# Antibody edits at the SinR family protein interface

Target, a SinR family protein, its residues written without a prefix: MFYVTYDLRAPGKNYESLWGRLAALGAKRVLESVWAVSVTGTATDVYNHLVPYIDNNDRLLVVNSADSTWTGRTVLADPRTV

Starting antibody, heavy chain (H:) and light chain (L:), each numbered sequentially: VH: EVQLQESGPSLVKPSQTLSLTCSVTGDSISDDDISWIRKFPGNKLEYMGYINVFGQTNYHPSLKSRISITRDTSKNQHYLQLSSVTTEDTATYYCANFDGEYWGEGTLVTVSA VL: DIVLTQSPATLSVTPGDSVSLSCRASQSIERLLHWYQQKSHESPRLLIKYASQRFSGIPSRFSGSGSGTDFTLSINSVETEDFGMYFCQQVFEAPFTFGGGTKLEIK

Modelled complex:
Amino acid sequence: MFYVTYDLRAPGKNYESLWGRLAALGAKRVLESVWAVSVTGTATDVYNHLVPYIDNNDRLLVVNSADSTWTGRTVLADPRTV
Amino acid sequence: EVQLQESGPSLVKPSQTLSLTCSVTGDSISDDDISWIRKFPGNKLEYMGYINVFGQTNYHPSLKSRISITRDTSKNQHYLQLSSVTTEDTATYYCANFDGEYWGEGTLVTVSA
Amino acid sequence: DIVLTQSPATLSVTPGDSVSLSCRASQSIERLLHWYQQKSHESPRLLIKYASQRFSGIPSRFSGSGSGTDFTLSINSVETEDFGMYFCQQVFEAPFTFGGGTKLEIK
Repeated sequence: MFYVTYDLRAPGKNYESLWGRLAALGAKRVLESVWAVSVTGTATDVYNHLVPYIDNNDRLLVVNSADSTWTGRTVLADPRTV
Repeated sequence: EVQLQESGPSLVKPSQTLSLTCSVTGDSISDDDISWIRKFPGNKLEYMGYINVFGQTNYHPSLKSRISITRDTSKNQHYLQLSSVTTEDTATYYCANFDGEYWGEGTLVTVSA
Repeated sequence: DIVLTQSPATLSVTPGDSVSLSCRASQSIERLLHWYQQKSHESPRLLIKYASQRFSGIPSRFSGSGSGTDFTLSINSVETEDFGMYFCQQVFEAPFTFGGGTKLEIK
């Protein structure tokens, strides 16, 4: 399981294509800028799949959660449901 | 540039398995998500499912027990199998990339005794 | 499943008229909605991505608006080539369902 997090830094740019791509991976939004996704592959594979959908000055981080443990407060969705 | 083409039999008997191939040609084509969509008589579209670039599938719940979507990335081909068909599965079947930018021409499959 | 309800089912117009087609979702889908045109004997053609982003090569008389649950496709000054079926599709959550369609026909 991976966590995908970003800082979107292009004011006025529409990022719906990024969010649509995440939906196509079966990802669930955990925080406004954090998604959980379960795919076979590496963090680099997930990163490379998503990077075309962000702007040059945006920030993108993908983290592999090897044991699926998490803790949180007031999250939008349980990341384990992916 | 990117072209998709469905192929397979146009007539299938009830209780058999419908099998279709989507062939993908053109530039940079090996790594796109492919969806299968069918159009029933009466102009109703049904999203059947997809296979993503990671090889994961997601199926419409009403089809989940009967559908299989697979791919062979070395051949740039994607496959749809729908088992235990009835006359209600008569439709035009399309493959498309996930974003809907490229669609195949569609192939009419008739399920008839 | 997220249900998309398109209205009207049929819209009869004269070339030159301006029209609006409605798509309503059973829950919020944010802006994750696509619009397609399908003419007789053709495959669907993508018109609008993500509620309002016109796809490459689509004439400027087509525009989309809305967010949440209510979405509109507008055609300013309908041309004879525009007659056919129009479908919305949500891409918010699988299964990525389609609306029932609106038929745009000549009066």

Every structure and every binding outcome below is computed; nothing here has been measured.

## Heavy CDR-H2 and light CDR-L2

Step 1 is H:Asn52→Asp + L:Tyr50→Lys, one edit in CDR-H2 and one in CDR-L2. The pair is predicted to strongly destabilize the complex, so the current lead remains the starting design. There, H:Asn52 makes only slight contact with Ala24 and Leu25, while L:Tyr50 rests against Glu16 and Ser17. With the edits, the model can't place either new side chain reliably. One likely factor is the negative charge of H:Asp52, which suits nonpolar Ala24 and Leu25 poorly.

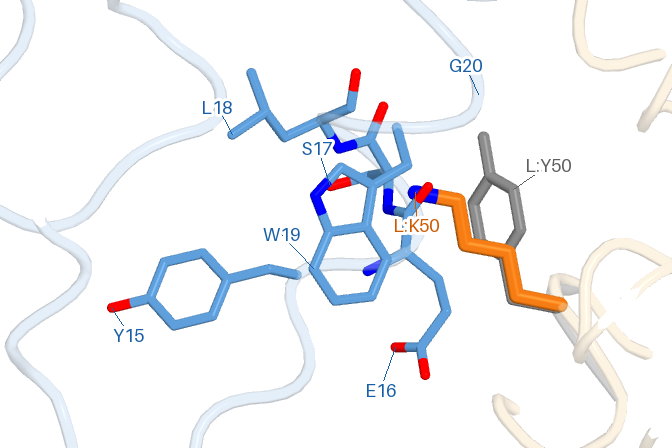
L:Tyr50→Lys laid onto the earlier design's pose, with the old side chain gray, the new one orange and the target's residues, including Glu16 and Ser17, blue. The close-ups each come from a single predicted structure, whose polar contacts are dashed; the text follows the consensus of the predictions, so the two can differ.

Step 2 is H:Asn52→Phe + H:Val53→Ser, neighbors in CDR-H2. Together they are predicted to be advantageous, and both are carried forward into the current lead. H:Phe52 now lies against Ala24, Leu25 and His49, where asparagine made little contact. H:Val53 had touched His49; H:Ser53 has no lasting contact with the target. The gain probably reflects the larger nonpolar surface of phenylalanine over Ala24 and Leu25, though the step doesn't separate the two edits.

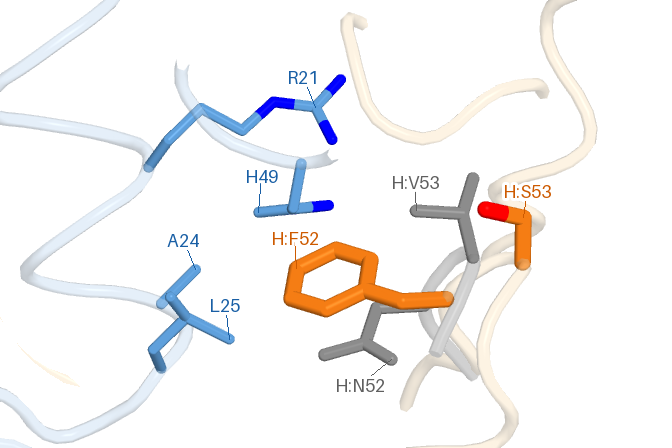
H:Asn52→Phe and H:Val53→Ser, with the old binder laid onto the new pose, near Arg21, Ala24, Leu25 and His49.

## Heavy CDR-H1 beside CDR-H2

Step 3 is H:Asp33→Trp + L:Tyr50→His, in CDR-H1 and CDR-L2. This combination is predicted to be highly damaging, and the current lead stands. H:Asp33 had formed a salt bridge with Arg21; H:Trp33 instead lies over Arg21, Ala24 and Leu25. The neighboring H:Asp32 picks up a salt bridge with Arg21, but H:Phe52 loses His49 and H:Phe54 loses Leu25. L:His50 still touches Glu16 and Ser17. Tryptophan's bulk may be what disturbs the neighboring phenylalanines.

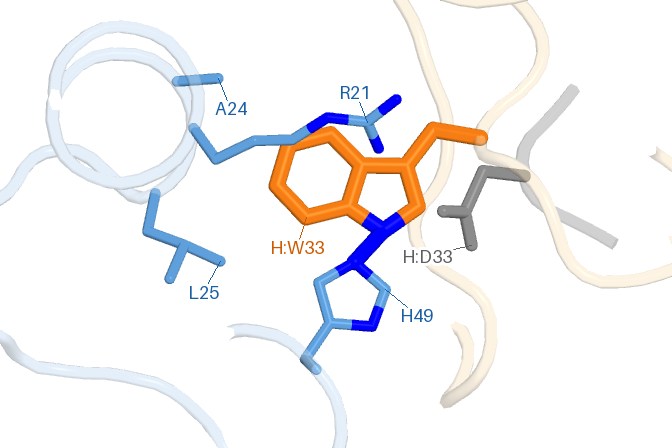
H:Asp33→Trp near Arg21, Ala24, Leu25 and His49.

Step 4 is H:Asp33→Asn + H:Phe52→Glu, which is predicted to destabilize the complex by a large margin. The current lead is kept. Without its charge, H:Asn33 has only a faint contact with Arg21 in place of the salt bridge. H:Glu52 keeps Leu25 but gives up Ala24 and His49. Losing a negative charge opposite Arg21 and an aromatic ring over a nonpolar patch could each contribute, and the step can't apportion the harm.

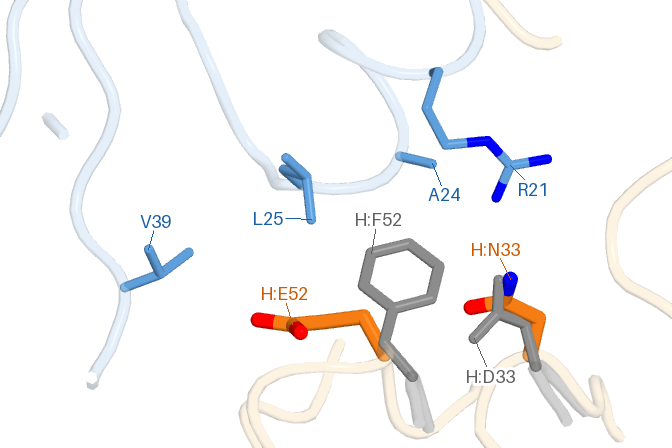
H:Phe52→Glu and H:Asp33→Asn, with the old binder laid onto the new pose, near Arg21, Ala24, Leu25 and Val39.

Step 5 is H:Phe52→Gln + H:Phe54→Ile, both in CDR-H2. It too is predicted to be highly damaging, leaving the current lead in place. H:Gln52 hydrogen-bonds to the backbone of Ala24 and still touches Leu25, but no longer reaches His49. H:Ile54 holds on to Leu25, Val39 and Asp45 and also loses His49. H:Ser53 gains a hydrogen bond to His49. These new polar contacts evidently don't make up, in the prediction, for two lost aromatic side chains.

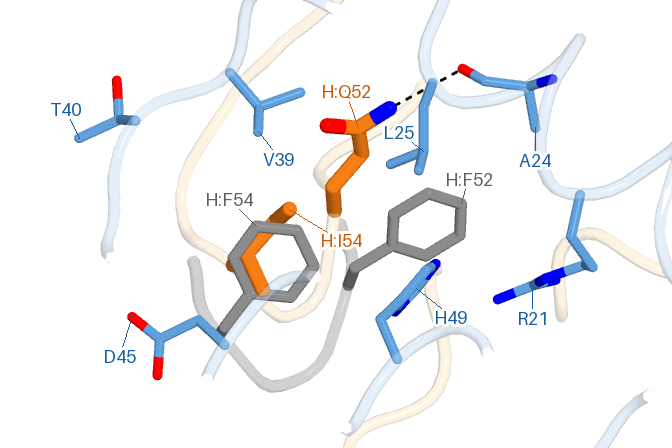
H:Phe54→Ile and H:Phe52→Gln near Leu25, Val39, Asp45 and His49.

## Heavy CDR-H3 and its surroundings

Step 6 is H:Phe98→Ser + L:Phe92→Tyr, in CDR-H3 and CDR-L3. The pair is predicted to be damaging, and neither edit is kept. H:Phe98 had covered Arg21 and Ala24; H:Ser98 offers only a hydrogen bond to Arg21. L:Tyr92 brushes Ala23 just as phenylalanine did. The small, polar serine probably leaves too little nonpolar surface here, although the light-chain edit isn't tested separately.

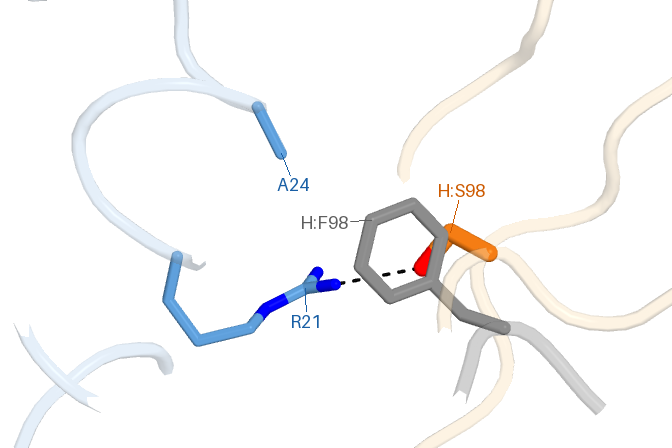
H:Phe98→Ser near Arg21 and Ala24.

Step 7 is H:Phe54→Tyr + L:Tyr50→Asn, which is predicted to destabilize the complex strongly. The current lead doesn't change. H:Phe54 had lain against Leu25, Val39, Asp45 and His49, and L:Tyr50 against Glu16 and Ser17. The model settles on no trustworthy placement for the edited complex, so its contacts can't explain the result.

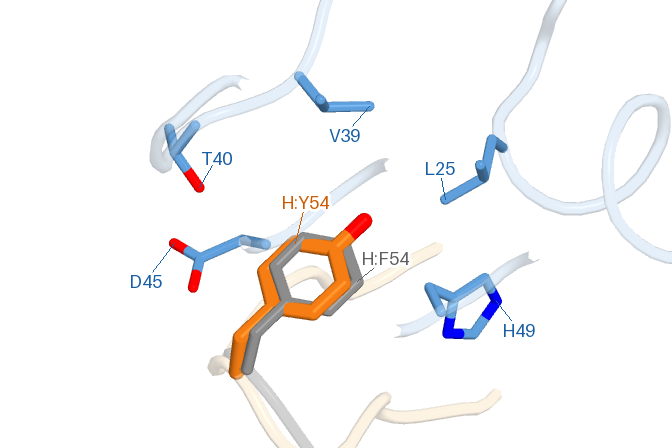
H:Phe54→Tyr near Leu25, Val39, Asp45 and His49.

Step 8 is H:Phe52→Met + L:Leu32→His, in CDR-H2 and CDR-L1. This pair is predicted to be damaging, and the current lead holds. H:Met52 keeps Leu25 and His49 but loses Ala24. L:His32 moves from Glu16 to Trp19. Nearby, H:Tyr50 stops touching Ala24 and H:Phe54 stops touching Leu25. Methionine is nonpolar but lacks an aromatic ring, which may matter at this site.

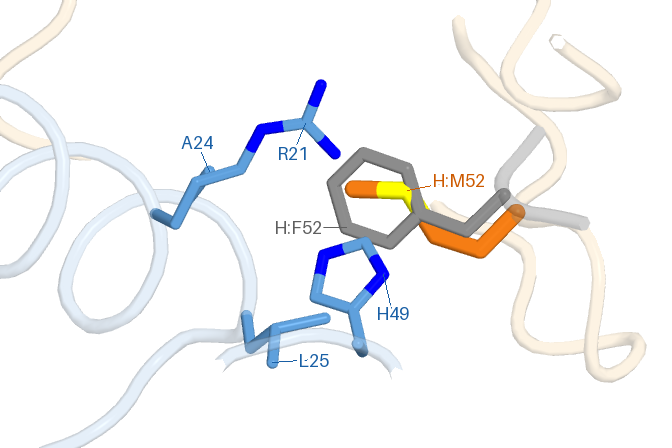
H:Phe52→Met near Ala24, Leu25 and His49.

Step 9 is H:Asn58→Met + H:Phe98→Leu, in CDR-H2 and CDR-H3. The two are predicted to be advantageous together, and both enter the current lead. H:Met58 adds light contact with Leu25 and Gly26 to the one with Ala24. H:Leu98 stays against Arg21 but gives up Ala24. Elsewhere, H:Gln56 gains a hydrogen bond to Thr40, and L:Phe96 gains contact with Ala23. Methionine's nonpolar side chain plausibly suits Ala24 and Leu25 better than asparagine, but the share of each edit is unknown.

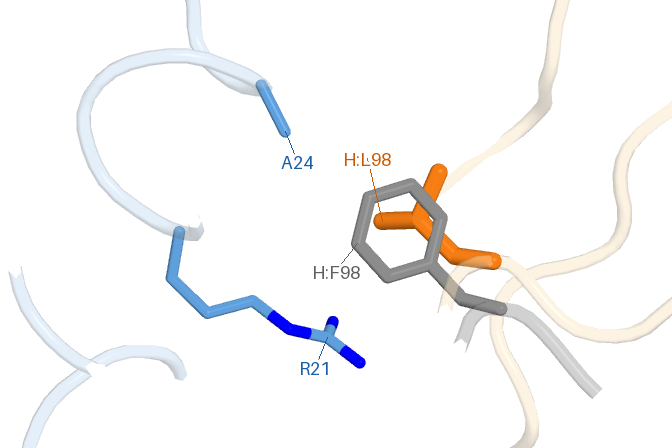
H:Phe98→Leu near Arg21 and Ala24.

## Heavy Tyr50 and light Tyr50

Step 10 is H:Tyr50→Ile + H:Leu98→Phe, the second edit restoring the starting residue. It is predicted to be highly damaging, and the current lead stays as it is. H:Tyr50 had both touched Ala24 and hydrogen-bonded to its backbone; H:Ile50 keeps no lasting contact. H:Phe98 regains Ala24 alongside Arg21. Isoleucine can't replace the tyrosine's hydrogen bond, a probable part of the loss.

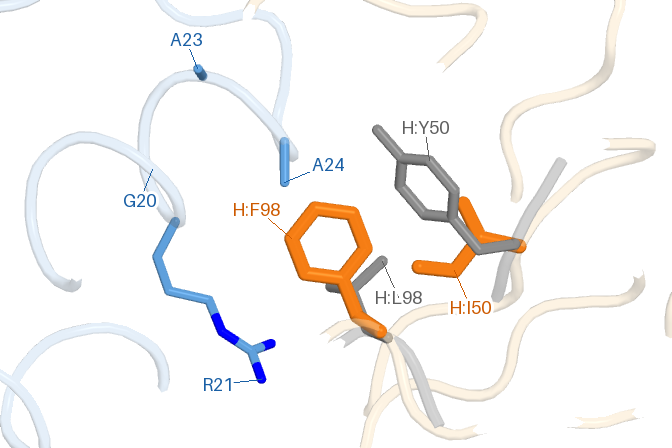
H:Leu98→Phe and H:Tyr50→Ile near Arg21, Ala23 and Ala24.

Step 11 is L:Tyr50→Arg + L:Phe96→Asn, in CDR-L2 and CDR-L3. Here the complex is predicted to be strongly destabilized, so the current lead survives. L:Arg50 still lies against Glu16 and Ser17, but L:Asn96 loses the contacts that phenylalanine made with Ala23 and Ala24. Polar asparagine is likely a poor substitute beside two alanines. The contacts of L:Arg50 reveal no clear fault.

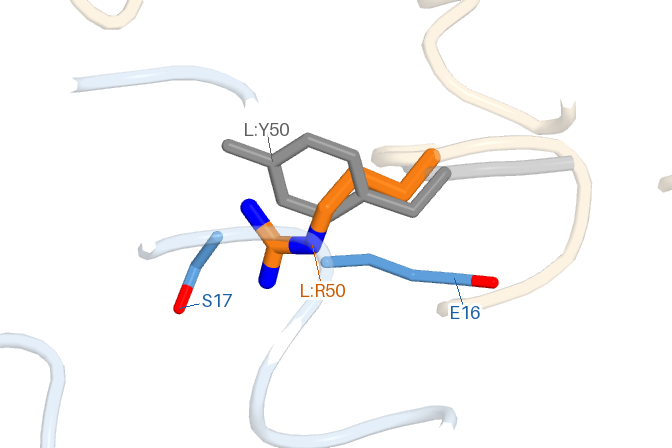
L:Tyr50→Arg near Glu16 and Ser17.

## Heavy CDR-H2 and the light-chain edge

Step 12 is H:Phe52→Trp + H:Phe54→Leu, and it is predicted to be highly damaging. Neither edit is carried forward. H:Trp52 reaches Leu25, Val39 and His49, with a hydrogen bond to His49, but leaves Ala24. H:Leu54 retains only Asp45, having lost Leu25, Val39 and His49. The smaller, non-aromatic leucine probably covers this region less well, while tryptophan's own effect remains unresolved.

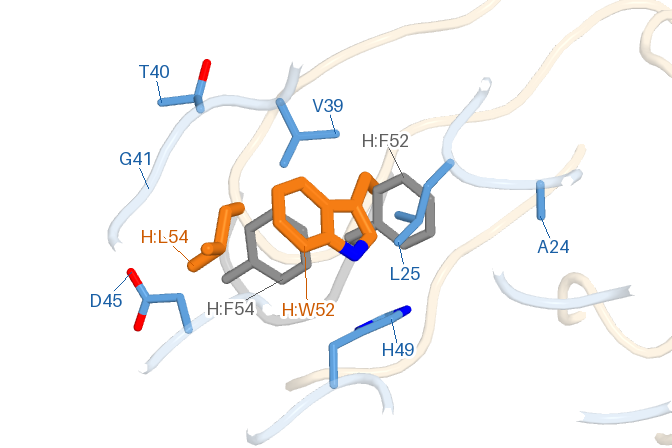
H:Phe52→Trp and H:Phe54→Leu near Ala24, Leu25, Val39, Asp45 and His49.

Step 13 is H:Phe52→Asn + L:Gln53→Glu, in CDR-H2 and CDR-L2. The prediction is again strong destabilization, and the current lead is retained. H:Asn52 has only weak contact with Ala24 and Leu25 and none with His49. L:Glu53 keeps a slight touch on Asn14 but loses Glu16. H:Gln56 also drops its hydrogen bonds to Thr40. A small polar side chain at H:52 likely leaves the nonpolar patch poorly covered.

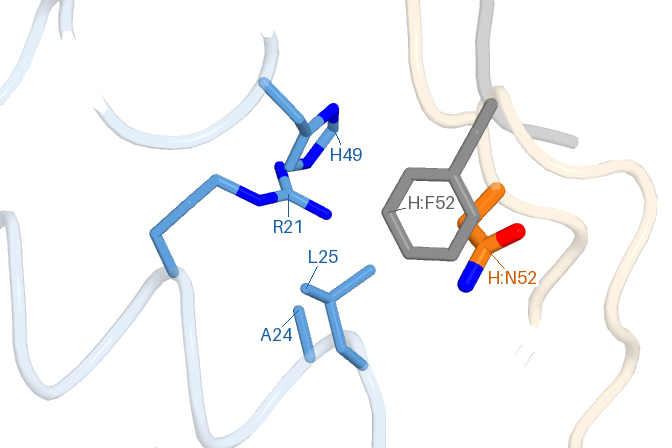
H:Phe52→Asn near Ala24, Leu25 and His49.

Step 14 is H:Tyr50→Met + L:Phe96→Ile, in CDR-H2 and CDR-L3. The pair is predicted to be damaging, and the current lead remains. H:Met50 still touches Ala24 but can't keep the side-chain hydrogen bond to its backbone. L:Ile96 loses steady contact with Ala23 and Ala24. Either loss may contribute.

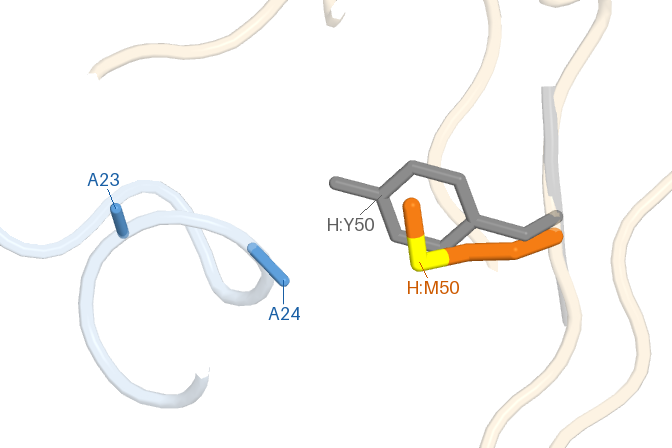
H:Tyr50→Met near Ala23 and Ala24.

Step 15 is H:Met58→Asp + L:Ala94→Ser, in CDR-H2 and CDR-L3. Together they are predicted to be highly damaging, and the current lead is untouched. H:Asp58 loses the light contacts with Ala24, Leu25 and Gly26, and L:Ser94 loses its slight touch on Ala23. L:Phe96 also leaves Ala23. A charged side chain probably fits poorly beside Ala24 and Leu25.

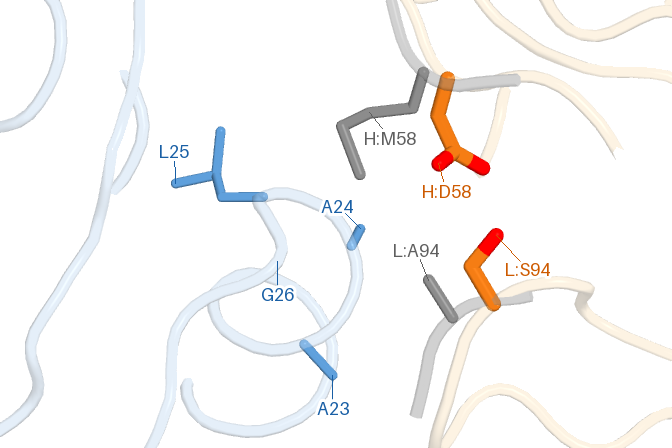
H:Met58→Asp and L:Ala94→Ser near Ala23, Ala24, Leu25 and Gly26.

Step 16 is H:Gln56→Ala alone, in CDR-H2. The edit is predicted to be advantageous and is carried forward. H:Gln56 had hydrogen-bonded to Thr40 and to the backbones of Ser38 and Thr40, and had touched Val39. H:Ala56 only rests against Thr40, and H:Phe54 loses Leu25. The listed contacts don't explain the gain.

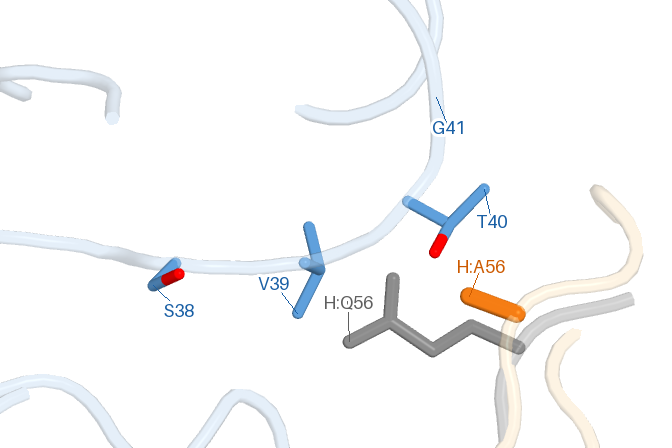
H:Gln56→Ala near Ser38, Val39 and Thr40.

## The completed interface

The lead after step 16 is the best design overall, and is predicted to bind far better than the start. It carries H:Asn52→Phe, H:Val53→Ser, H:Gln56→Ala, H:Asn58→Met and H:Phe98→Leu.

Best design, heavy and light chains: VH: EVQLQESGPSLVKPSQTLSLTCSVTGDSISDDDISWIRKFPGNKLEYMGYIFSFGATMYHPSLKSRISITRDTSKNQHYLQLSSVTTEDTATYYCANLDGEYWGEGTLVTVSA VL: DIVLTQSPATLSVTPGDSVSLSCRASQSIERLLHWYQQKSHESPRLLIKYASQRFSGIPSRFSGSGSGTDFTLSINSVETEDFGMYFCQQVFEAPFTFGGGTKLEIK

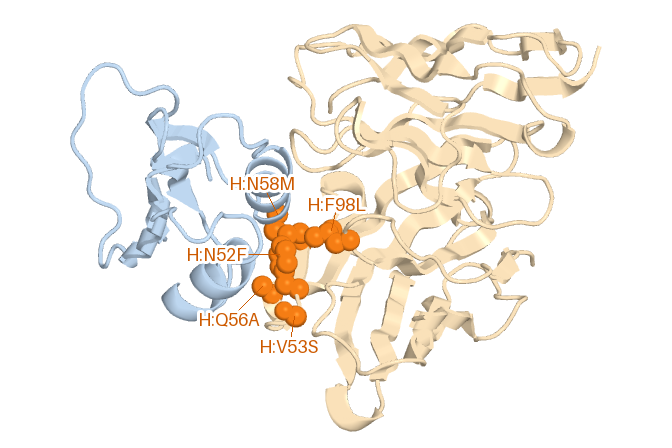
The whole final complex, with the target pale blue, the binder pale orange and the side chains that differ from the start shown as orange spheres.

## What this target wants from a binder

The predictions favor an aromatic CDR-H2 surface over Ala24, Leu25, Val39 and His49. Phenylalanine is the best residue tried at both H:52 and H:54. Polar, charged, methionine and tryptophan replacements at H:52 all fare worse, as do isoleucine, tyrosine and leucine at H:54, though always alongside another edit. H:Tyr50 appears worth keeping for its contact with Ala24 and the hydrogen bond to that residue's backbone.

Arg21 favors acidic partners. H:Asp33 and H:Asp99 both form salt bridges with it, and replacing H:Asp33 accompanies large predicted losses; H:Asp99 is never varied. At H:98, leucine appears in the best design and serine looks unfavorable, but the comparison with phenylalanine is confounded by partner edits. Methionine at H:58 is favored over aspartate, with the same caution.

On the light chain, L:Arg31 pairs with Glu16, though it is never varied. L:Tyr50 beside Glu16 and Ser17 is best left alone: lysine, histidine, asparagine and arginine all appear in strongly damaging pairs, even where contact persists. L:Phe96 suits Ala23 and Ala24 better than asparagine or isoleucine appears to.

The clearest single-edit lesson is alanine at H:56, where fewer hydrogen bonds accompany a better prediction. Contact counts alone are therefore a poor guide. What to avoid is charge or small polar groups over the Ala24 and Leu25 patch, and loss of the acidic group facing Arg21.